# What a DUF86 domain-containing protein asks of an antibody

The target is a bacterial DUF86 domain-containing protein, and the binder is an antibody variable fragment with a heavy chain and a light chain.

Target sequence: MSKNYTKQDSIILNLQRACEACIDLAMHIVAEQKFGLPQHSRDAFSLLEEHGVISSAVSKKMKAMVGFRNIAVHDYQQLNLGILQAIVEHHLDDFKQFTKAILDYAKKNS

Starting design: VH: QVQLQESGPGLVKPSETLSLTCSISGVSLSNQLWSWIRQSPGKGLEWIGYIFYPGLPLYNPSLKSRLTISVDTSKNQFSLKITSVTAADTAVYYCASLHLKRGTGLDYWGQGTPVTVSS VL: EIVLTQSPATLSVSPGGRASLSCRASQSVDNYLSWYQQKPGQAPRLVIYGASNRATDISPRFSGSRSGTDFNLTISRMQSGDFAVYFCQQSEGGLFTFGQGTKLEIK

Computed backbone of the complex, before any changes:
Amino acid sequence: MSKNYTKQDSIILNLQRACEACIDLAMHIVAEQKFGLPQHSRDAFSLLEEHGVISSAVSKKMKAMVGFRNIAVHDYQQLNLGILQAIVEHHLDDFKQFTKAILDYAKKNS
Amino acid sequence: QVQLQESGPGLVKPSETLSLTCSISGVSLSNQLWSWIRQSPGKGLEWIGYIFYPGLPLYNPSLKSRLTISVDTSKNQFSLKITSVTAADTAVYYCASLHLKRGTGLDYWGQGTPVTVSS
Amino acid sequence: EIVLTQSPATLSVSPGGRASLSCRASQSVDNYLSWYQQKPGQAPRLVIYGASNRATDISPRFSGSRSGTDFNLTISRMQSGDFAVYFCQQSEGGLFTFGQGTKLEIK
Repeated sequence: MSKNYTKQDSIILNLQRACEACIDLAMHIVAEQKFGLPQHSRDAFSLLEEHGVISSAVSKKMKAMVGFRNIAVHDYQQLNLGILQAIVEHHLDDFKQFTKAILDYAKKNS
Repeated sequence: QVQLQESGPGLVKPSETLSLTCSISGVSLSNQLWSWIRQSPGKGLEWIGYIFYPGLPLYNPSLKSRLTISVDTSKNQFSLKITSVTAADTAVYYCASLHLKRGTGLDYWGQGTPVTVSS
Repeated sequence: EIVLTQSPATLSVSPGGRASLSCRASQSVDNYLSWYQQKPGQAPRLVIYGASNRATDISPRFSGSRSGTDFNLTISRMQSGDFAVYFCQQSEGGLFTFGQGTKLEIK
């Protein structure tokens, strides 16, 4: 059981890295553009949405993925690995949508 | 006590969109996979899809192109839409939940709502 | 696609008897196999999860077991409320599938 968790660790680590990168990027833009003072990572995505940097659809996806990451990090020993992997793999494109929106914003404001 | 209740039209015309809502009480939307399952006389139980609150759906690949599952947080509801329906979509539709931390079974089910696709 | 094959299709058991229902998975599902009971006109009810754990308020007369990809549900001292259709369901791949059901009826 425990000896076969190398795949779990990789999935959770990649999810963590992707979420942190997107949170860091969101926080950077919010601070640089002076959109407000977020209390939590989700606030950063909301501020980007309110100022037209990302769509409501992208904002919802990012908030959901961060919430899912928090559950996976705190409770991964109790989670069904197949469900964890399926959700992560089917939603990897959400991170790409976010980075594309950020890049498009940066081009317009450069 | 946890209660799930399906609602929506019982009759839908071919090629139209089937739209159902599941109302939830007695449990938080978080930490759950909110699921749709259907049952027809000839095909038994078929998993349609689930959503991790509020925006991470995952769909049965055989139906994926026609499905939308979404959550309405303000009403404590989640919904199912199936586009371009045919007679093959006639079934009893159930909503159900699986708790992520327990991870293995659909703990709570609605009572089911029959939907017929017919002219 | 993970296919679950249940056998027999119908099982006749006398009240007070013992039933053993089989579910075979087409590939490994680890312990992510659940059993549901469904009575006419009702929604399915979770009986066993994680191959062998009884759901809340389920009688200890119900037990589940696993041997590789073969899973069994055993019901001892059959009571009138136990006669129903039973389904297995897997969640290993994150894409759920159900067996076709076993009808458990009075002999």

Residues are numbered sequentially along each chain. Structures and changes in binding alike were computed, not measured.

## CDR-H2 against the target's helices

The first trial made three substitutions: phenylalanine in place of heavy-chain Leu56, histidine in place of heavy-chain Lys101, and tyrosine in place of light-chain Glu92. Leu56, in CDR-H2, nestled among the target's Ala64, Met65, Phe68, Ile87 and His91. Lys101, in CDR-H3, lay against the target's Asp75 and formed a salt bridge with it. Glu92, in CDR-L3, only grazed the target's Asn80.

Once this triple variant was considered, binding was expected to decrease relative to the running best, here the starting design, which stayed in place. Phe56 kept all five of leucine's contacts. His101 touched Asp75 and Gln78 but made no salt bridge, and Tyr92 found no lasting contact. Losing the charge pair may have contributed, since histidine is mostly uncharged at neutral pH.

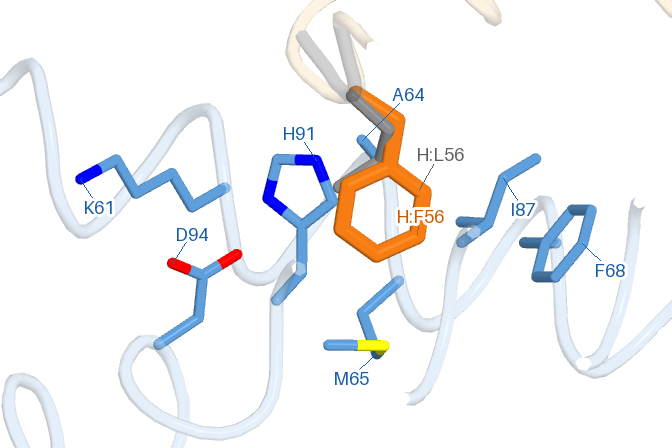
Phenylalanine (orange) in place of heavy-chain Leu56 (gray), with target residues including Ala64, Phe68, Ile87 and His91 in blue. Throughout, dashed lines are the polar contacts of just the one model drawn; some don't hold up in repeat predictions, and the text doesn't count them.

The second trial put histidine in place of heavy-chain Tyr50, again with phenylalanine for heavy-chain Leu56 and tyrosine for light-chain Glu92. Tyr50, at the start of CDR-H2, lay against the target's Ile87.

This mutant was predicted to bind the target less avidly than the running best, and it was dropped. His50 made no steady contact, while Phe56 again reached all of leucine's partners. Tyr92 brushed Asn80, Gly82 and Ile83. Nearby, heavy-chain Phe52 gained Ile87 and lost Gly67. Histidine is more polar than tyrosine's ring, which may suit it poorly to Ile87, though three changes came together.

The third trial combined phenylalanine in place of heavy-chain Tyr50, tyrosine in place of heavy-chain Leu98 and threonine in place of light-chain Gly93. Leu98, in CDR-H3, had no steady target contact, and Gly93, in CDR-L3, skimmed the target's Gly82 and Ala86.

The predicted affinity class was improved, and all three substitutions were carried forward. Phe50 held on to Ile87, Tyr98 now rested against the target's Ile83, and Thr93 skimmed Gly82 and Ile83. There were losses too: heavy-chain Leu58 let go of Ala86, and light-chain Ser91 lost one hydrogen bond to Asn80 while keeping the one from its backbone. The new aromatic contact with Ile83 is a plausible source of the gain, but it was not tested alone.

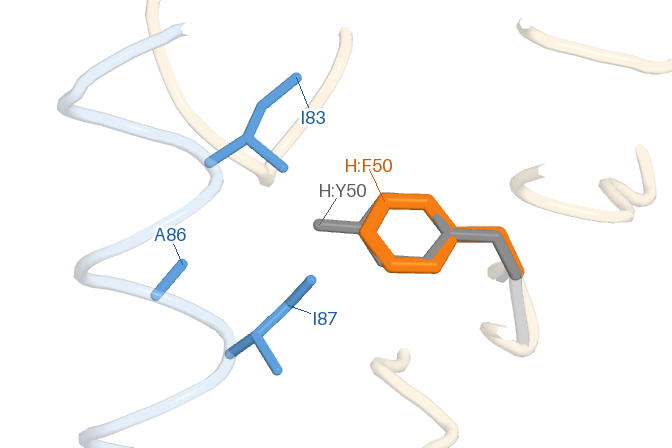
Phenylalanine in place of heavy-chain Tyr50, near the target's Ile83, Ala86 and Ile87.

The fourth trial placed phenylalanine at heavy-chain Leu56, threonine at heavy-chain Pro57 and isoleucine at light-chain Phe96. Pro57 touched the target's His91 and hydrogen-bonded to it through its backbone. Phe96, in CDR-L3, sat against Ile83.

In simulations of the complex, this variant bound far less favorably than the running best, which was kept. The model did not settle on a trustworthy arrangement of the two proteins, so there are no contacts from which to explain the result.

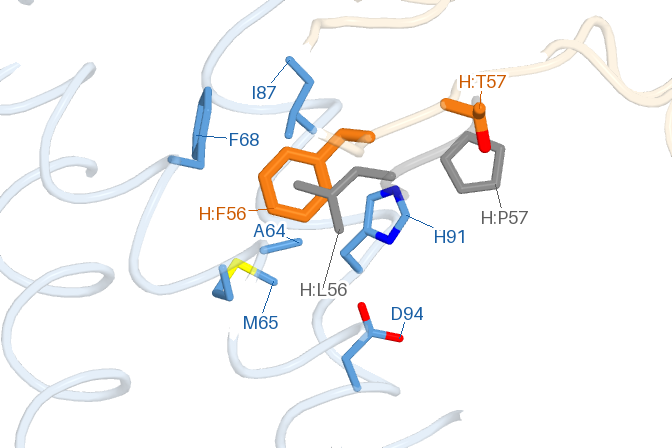
Phenylalanine in place of heavy-chain Leu56 and threonine in place of heavy-chain Pro57, near the target's Ala64, Phe68, Ile87 and His91.

## The tip of CDR-H2, CDR-H3 and the light chain

The fifth trial was a single substitution, glycine in place of heavy-chain Pro54. This proline, at the tip of CDR-H2, touched the target's Ala64.

Binding of the glycine variant was predicted to be on par with that of the running best, which did not change. Gly54 merely skimmed Lys60 and Ala64. The proline's small contact was probably worth little.

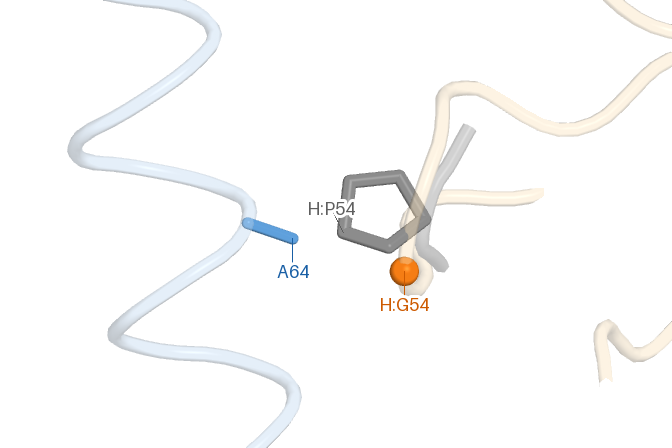
Glycine in place of heavy-chain Pro54, beside the target's Ala64.

The sixth trial brought together phenylalanine in place of heavy-chain Leu100, lysine in place of light-chain Tyr32 and isoleucine in place of light-chain Thr93. Leu100, in CDR-H3, pressed on the target's Phe68 and Leu79. Tyr32, in CDR-L1, lay against Asn80, and Thr93 grazed Gly82 and Ile83.

Binding was expected to stay level with the running best, and the substitutions were not kept. Phe100 added Ile71 and Ile83 to leucine's two partners, Lys32 still lay against Asn80, and light-chain Ser91 regained its second hydrogen bond there. Ile93 had no steady contact. Gains and losses may have cancelled, but the contacts do not settle it.

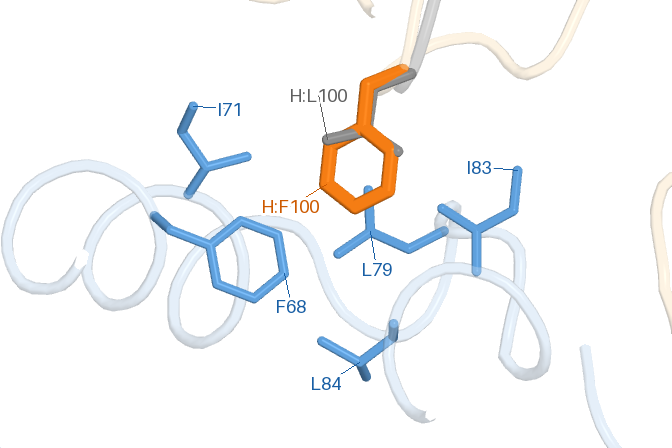
Phenylalanine in place of heavy-chain Leu100, near the target's Phe68, Ile71, Leu79 and Ile83.

The seventh trial set glycine in place of heavy-chain Phe52, tryptophan in place of light-chain Asp30 and phenylalanine in place of light-chain Gly94. Phe52, in CDR-H2, rested on the target's Phe68 and Ile71. Asp30, in CDR-L1, had no steady contact, and Gly94 skimmed Gly82, Ile83 and Ala86.

This mutant was predicted to bind less avidly than the running best, so the latter stood. Gly52 touched nothing steadily. Trp30 reached the target's Lys3, and Phe94 covered Ala86 and His90. Heavy-chain Tyr53 picked up Ile71, and Leu58 picked up Ala86 and Ile87, but Phe50 lost Ile87 and Leu100 lost Phe68. Glycine has no side chain to cover this nonpolar patch, and the new contacts elsewhere apparently did not make up for that.

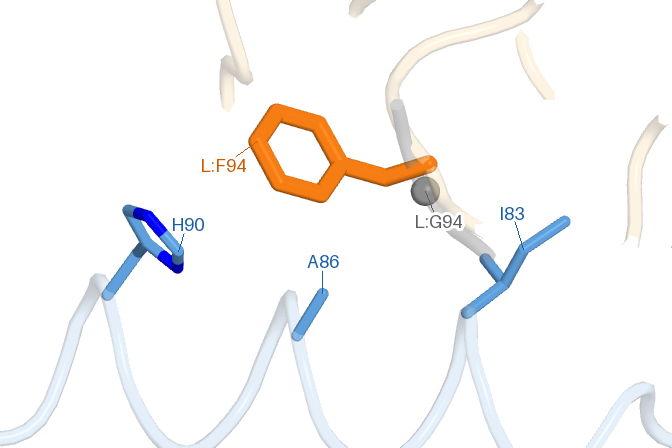
Phenylalanine in place of light-chain Gly94, near the target's Ile83, Ala86 and His90.

The eighth trial made one change, serine in place of light-chain Glu92, which by now skimmed the target's Asn80, Gly82 and Ile83.

The predicted affinity class was improved, and serine was carried forward. Ser92 skimmed the same three residues. On the heavy chain, Phe52 gained Ala64 and Pro54 gained Lys60 and Lys63, while Leu56 lost Phe68. Glutamate's negative charge had no visible partner here, so removing it may have helped.

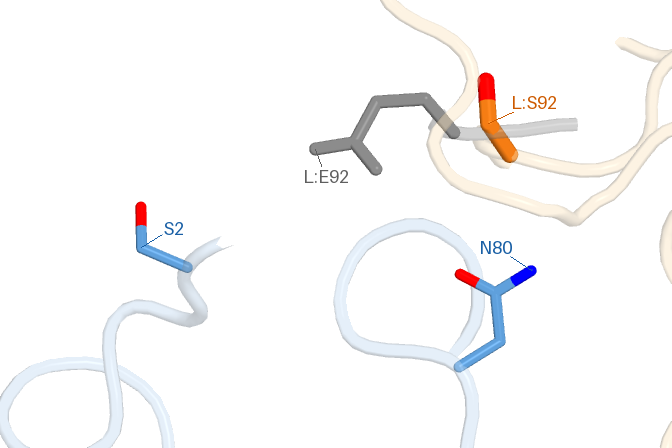
Serine in place of light-chain Glu92, near the target's Ser2 and Asn80.

## CDR-H2 and CDR-L3 revisited

The ninth trial exchanged three CDR-H2 side chains: valine in place of heavy-chain Phe50, methionine in place of heavy-chain Phe52 and phenylalanine in place of heavy-chain Leu56. Phe50 touched the target's Ile87. Phe52 covered Ala64, Gly67, Phe68 and Ile71, and Leu56 met Ala64, Met65 and His91.

In simulations of the complex, this variant bound far less favorably than the running best, and it was dropped. Val50 had no steady contact, and Met52 touched only Phe68 and Ile87. Phe56 kept leucine's contacts and added Ile87. Heavy-chain Tyr98 gained a hydrogen bond to Asn80, but Pro54 lost Lys63 and the backbone of Val71 lost its hydrogen bond to Lys60. Replacing two aromatic rings with smaller or more flexible side chains may have thinned the contact.

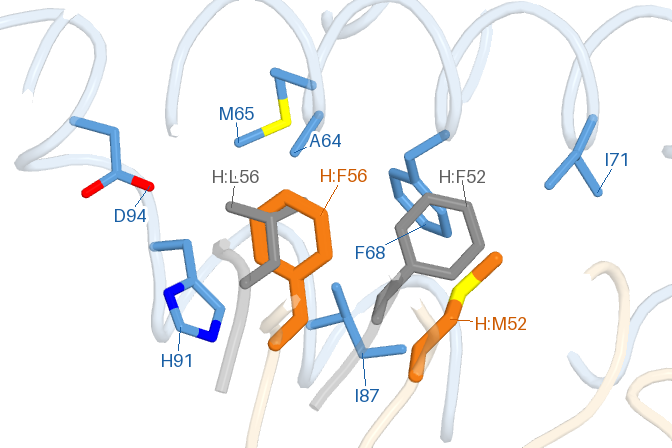
Phenylalanine in place of heavy-chain Leu56 and methionine in place of heavy-chain Phe52, near the target's Ala64, Phe68, Ile71 and Ile87.

The tenth trial was a lone substitution, aspartate in place of light-chain Ser92, which was still skimming the target's Asn80, Gly82 and Ile83.

Binding of the aspartate variant was predicted to be weaker than that of the running best, and serine stayed. Asp92 skimmed the same residues, while heavy-chain Leu58 lost Ala86 and the Val71 backbone lost its hydrogen bond to Lys60. As with glutamate, a negative charge without a partner seems a likely cost.

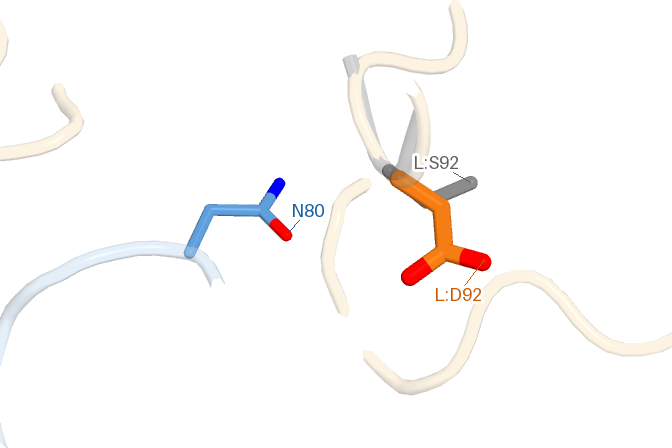
Aspartate in place of light-chain Ser92, near the target's Asn80.

The eleventh trial joined tryptophan in place of heavy-chain Phe52, aspartate in place of heavy-chain Leu100 and aspartate in place of light-chain Tyr32. Phe52 covered the target's Ala64, Gly67, Phe68 and Ile71. Leu100 met Phe68, Ile71 and Leu79, and Tyr32 lay against Asn80.

Binding was expected to decrease greatly relative to the running best, which was retained. The whole binder sat differently on the target. Trp52 touched Phe68 and Leu79, while Asp100 only brushed Gln78, and Asp32 only brushed Asn80. Phe50 gained Ile83 and Tyr53 gained Ala64 and Gly67, but Pro54 lost Lys60, Lys63 and Ala64. A charged aspartate is a poor match for the nonpolar surface that Leu100 covered, which may be part of the cause.

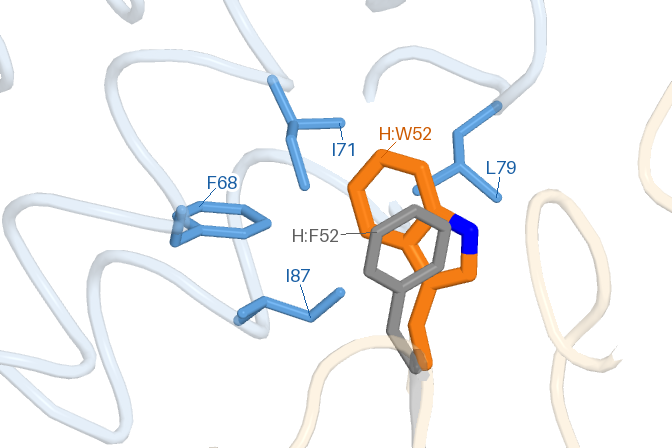
Tryptophan in place of heavy-chain Phe52, with the old binder laid onto the new arrangement, near the target's Phe68, Ile71, Leu79 and Ile87.

The twelfth trial introduced glycine in place of heavy-chain Tyr53, aspartate in place of heavy-chain Pro57 and serine in place of light-chain Asp30. Tyr53 grazed the target's Ala64, Pro57 touched His91 and held it with a backbone hydrogen bond, and Asp30 had no steady contact.

This mutant was predicted to bind less avidly than the running best, and none of it was kept. Asp57 preserved the backbone hydrogen bond to His91 and added another, and Leu56 regained Phe68. Gly53 and Ser30 had no steady contact, Phe52 lost Ala64, and Pro54 lost Lys63 and Ala64. Fewer contacts around Ala64 may have mattered, but the three changes cannot be separated.

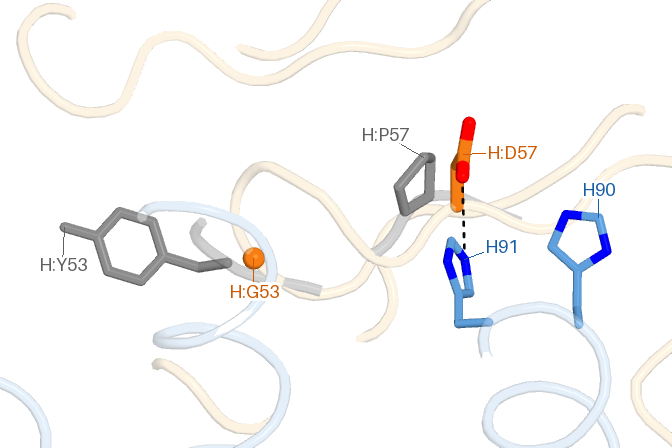
Aspartate in place of heavy-chain Pro57 and glycine in place of heavy-chain Tyr53, near the target's His90 and His91.

## Charge and shape along CDR-H2

The thirteenth trial restored tyrosine in place of heavy-chain Phe50, and put glutamate in place of heavy-chain Pro54 and aspartate in place of heavy-chain Pro57. Phe50 touched the target's Ile87, Pro54 touched Lys60, Lys63 and Ala64, and Pro57 had its contact and backbone hydrogen bond with His91.

The predicted affinity class was improved, and all three were carried forward. Tyr50 kept Ile87, Glu54 lay against Lys60, and Asp57 kept the backbone hydrogen bond. Leu56 regained Phe68, while Leu58 lost Ala86 and the Val71 backbone lost Lys60. Negative side chains near lysines may have helped through charge attraction, although no salt bridge appeared.

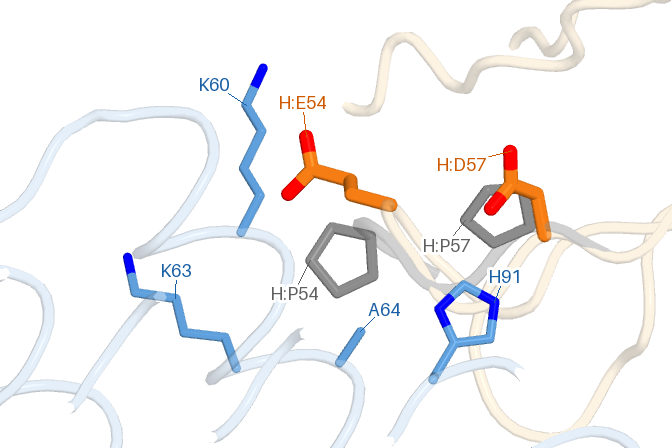
Glutamate in place of heavy-chain Pro54 and aspartate in place of heavy-chain Pro57, near the target's Lys60, Lys63, Ala64 and His91.

The fourteenth trial tested phenylalanine in place of heavy-chain Leu56, lysine in place of heavy-chain Leu58 and isoleucine in place of heavy-chain Tyr98. Leu56 met the target's Ala64, Met65, Phe68, Ile87 and His91. Leu58 lay on His90, and Tyr98 on Ile83.

In simulations of the complex, this variant bound far less favorably than the running best, which remained. Phe56 kept all five contacts, but Lys58 only grazed Ala86 and His90, and Ile98 only grazed Ile83. Tyr53 gained Ala64, and the side chain of light-chain Tyr32 hydrogen-bonded to the backbone of Leu81. Against that, Tyr50 lost Ile87, Phe52 lost Ala64 and Asp57 lost its backbone hydrogen bond. Weaker nonpolar contact at positions 58 and 98 may have contributed.

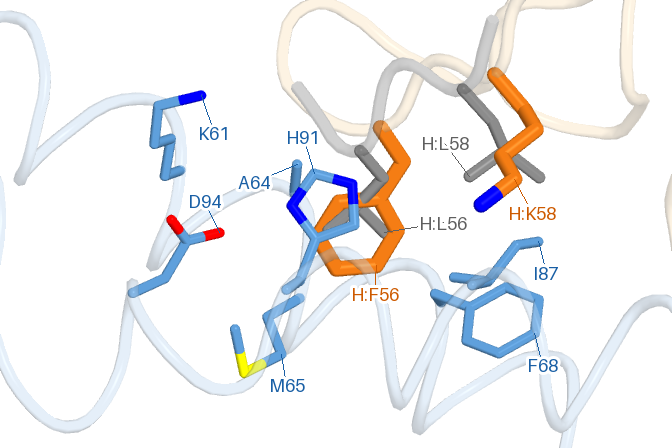
Phenylalanine in place of heavy-chain Leu56 and lysine in place of heavy-chain Leu58, near the target's Ala64, Phe68, Ile87 and His91.

The fifteenth trial substituted tyrosine for heavy-chain Phe52, phenylalanine for heavy-chain Leu56 and arginine for heavy-chain Gly103. Phe52 covered the target's Ala64, Gly67, Phe68 and Ile71, Leu56 had its usual five partners, and Gly103, in CDR-H3, skimmed Gln78.

Binding of this variant was predicted to be far weaker than that of the running best, and it was dropped. Tyr52 kept only Phe68 and Ile71, and Phe56 kept all five partners. The Arg103 side chain lay on Gln78 and hydrogen-bonded to its backbone. Glu54 lost Lys60, and Leu100 lost Ile71. Tyrosine's polar hydroxyl may fit badly in phenylalanine's nonpolar site, but the contacts do not fully account for so large a drop.

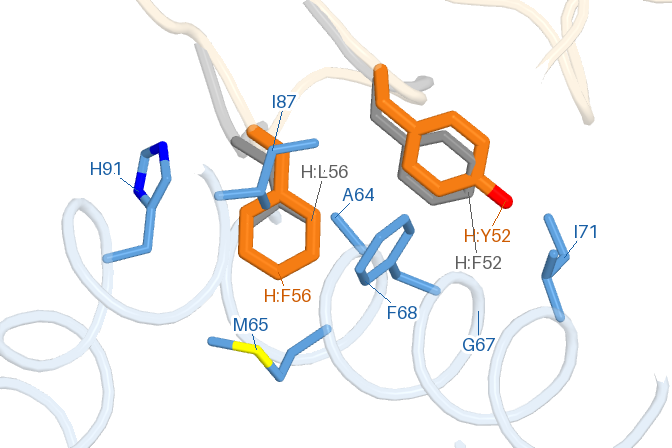
Phenylalanine in place of heavy-chain Leu56 and tyrosine in place of heavy-chain Phe52, near the target's Ala64, Gly67, Phe68 and Ile71.

## The CDR-H3 tip, CDR-H1 and Leu56

The sixteenth trial grouped arginine in place of heavy-chain Lys101, asparagine in place of heavy-chain Arg102 and aspartate in place of light-chain Tyr32. Lys101 now touched the target's Ile71 and Asp75, Arg102 had no steady contact, and Tyr32 lay on Asn80.

Binding was expected to stay level with the running best, which was left as it was. Arg101 formed a salt bridge with Asp75 but lost Ile71. Asn102 brushed Gln78, Asp32 hydrogen-bonded to Asn80, and heavy-chain Asn31 gained Ile71. Arginine keeps lysine's positive charge, which may be why little changed.

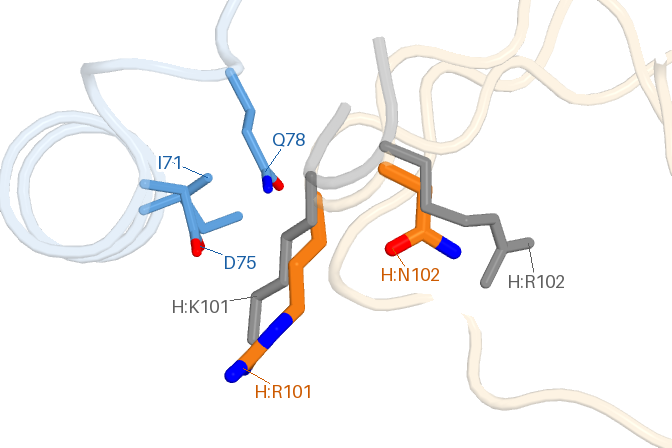
Arginine in place of heavy-chain Lys101 and asparagine in place of heavy-chain Arg102, near the target's Ile71, Asp75 and Gln78.

The seventeenth trial was arginine in place of heavy-chain Gln32 alone. This CDR-H1 residue had no steady target contact.

This mutant was predicted to bind just as the running best did, and glutamine stayed. Arg32 made no steady contact either, and Leu58 regained Ala86. A side chain this remote from the target probably has little influence.

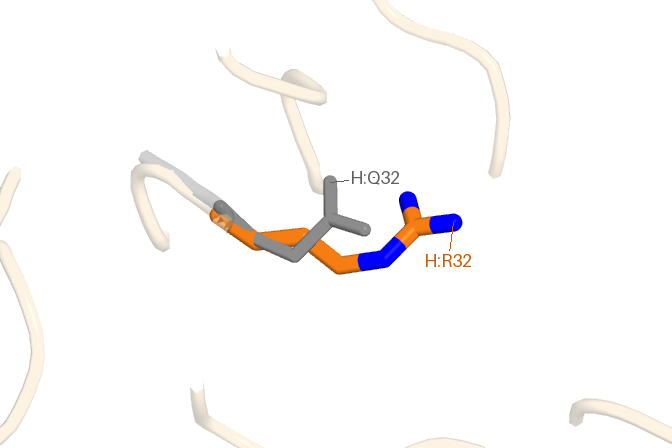
Arginine in place of heavy-chain Gln32, with no target residue close enough to be drawn.

The eighteenth trial was tyrosine in place of heavy-chain Leu56 alone, with leucine still among the target's Ala64, Met65, Phe68, Ile87 and His91.

The predicted affinity class was severely compromised, and leucine stayed. Tyr56 touched the same five residues. Asn31 gained Ile71, Tyr53 gained Ala64 and Leu58 gained Ala86, while Phe52 lost Ala64. The contact list does not explain the drop, though tyrosine's extra bulk and polar hydroxyl may suit the site poorly.

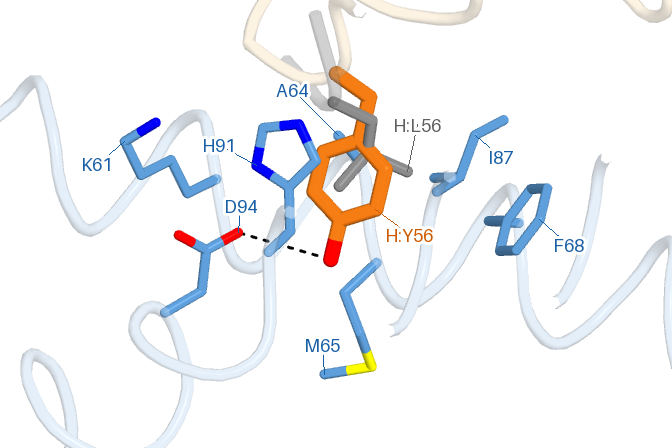
Tyrosine in place of heavy-chain Leu56, near the target's Ala64, Phe68, Ile87 and His91.

## The best design

The best design overall was the one set in the thirteenth trial. It differs from the start by heavy-chain Tyr98, Glu54 and Asp57 and light-chain Ser92 and Thr93, and it was predicted to bind far better than the starting design.

Final design: VH: QVQLQESGPGLVKPSETLSLTCSISGVSLSNQLWSWIRQSPGKGLEWIGYIFYEGLDLYNPSLKSRLTISVDTSKNQFSLKITSVTAADTAVYYCASYHLKRGTGLDYWGQGTPVTVSS VL: EIVLTQSPATLSVSPGGRASLSCRASQSVDNYLSWYQQKPGQAPRLVIYGASNRATDISPRFSGSRSGTDFNLTISRMQSGDFAVYFCQQSSTGLFTFGQGTKLEIK

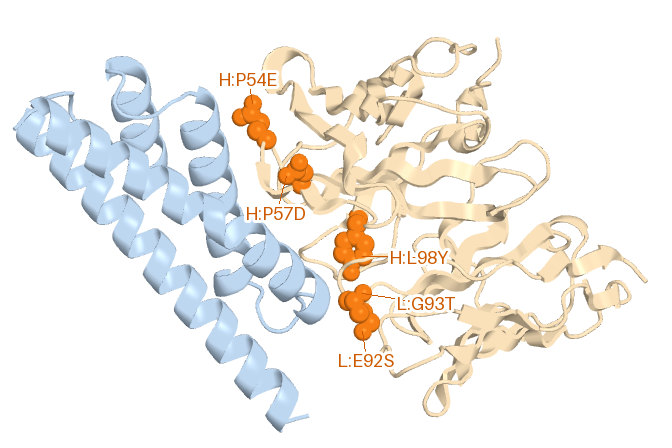
The whole final complex, with the target in pale blue, the binder in pale orange and the side chains that differ from the start as orange spheres.

## What this target wants from a binder

The predictions favor a nonpolar CDR-H2 surface against the target's helices. Leucine at heavy-chain position 56 is the clearest case: tyrosine alone was costly, and every combination containing phenylalanine also lost, even with the contacts intact. Phenylalanine looks best at position 52, where glycine, methionine, tryptophan and tyrosine all appeared in losing combinations. Position 50 accepted either tyrosine or phenylalanine, while histidine and valine came with losses.

Around that core, charge appears to matter. Glutamate at position 54 and aspartate at position 57 arrived together in a gain, near the target's Lys60 and His91, but aspartate at 57 also featured in a losing set, so its own value is unclear. A positive residue at position 101 suits the target's Asp75. In CDR-H3, leucine or phenylalanine at position 100 and tyrosine at 98 fit the nonpolar surface, whereas aspartate at 100 and isoleucine at 98 came with large losses.

On the light chain, the firmest lesson is at position 92: a small, uncharged serine was favored over both glutamate and aspartate, each comparison made alone. Position 32 tolerated some change, and phenylalanine at 96 is best left in place, since its one replacement came in a combination that failed badly. Above all, the predictions advise against adding bulk at position 56 or negative charge at light-chain position 92.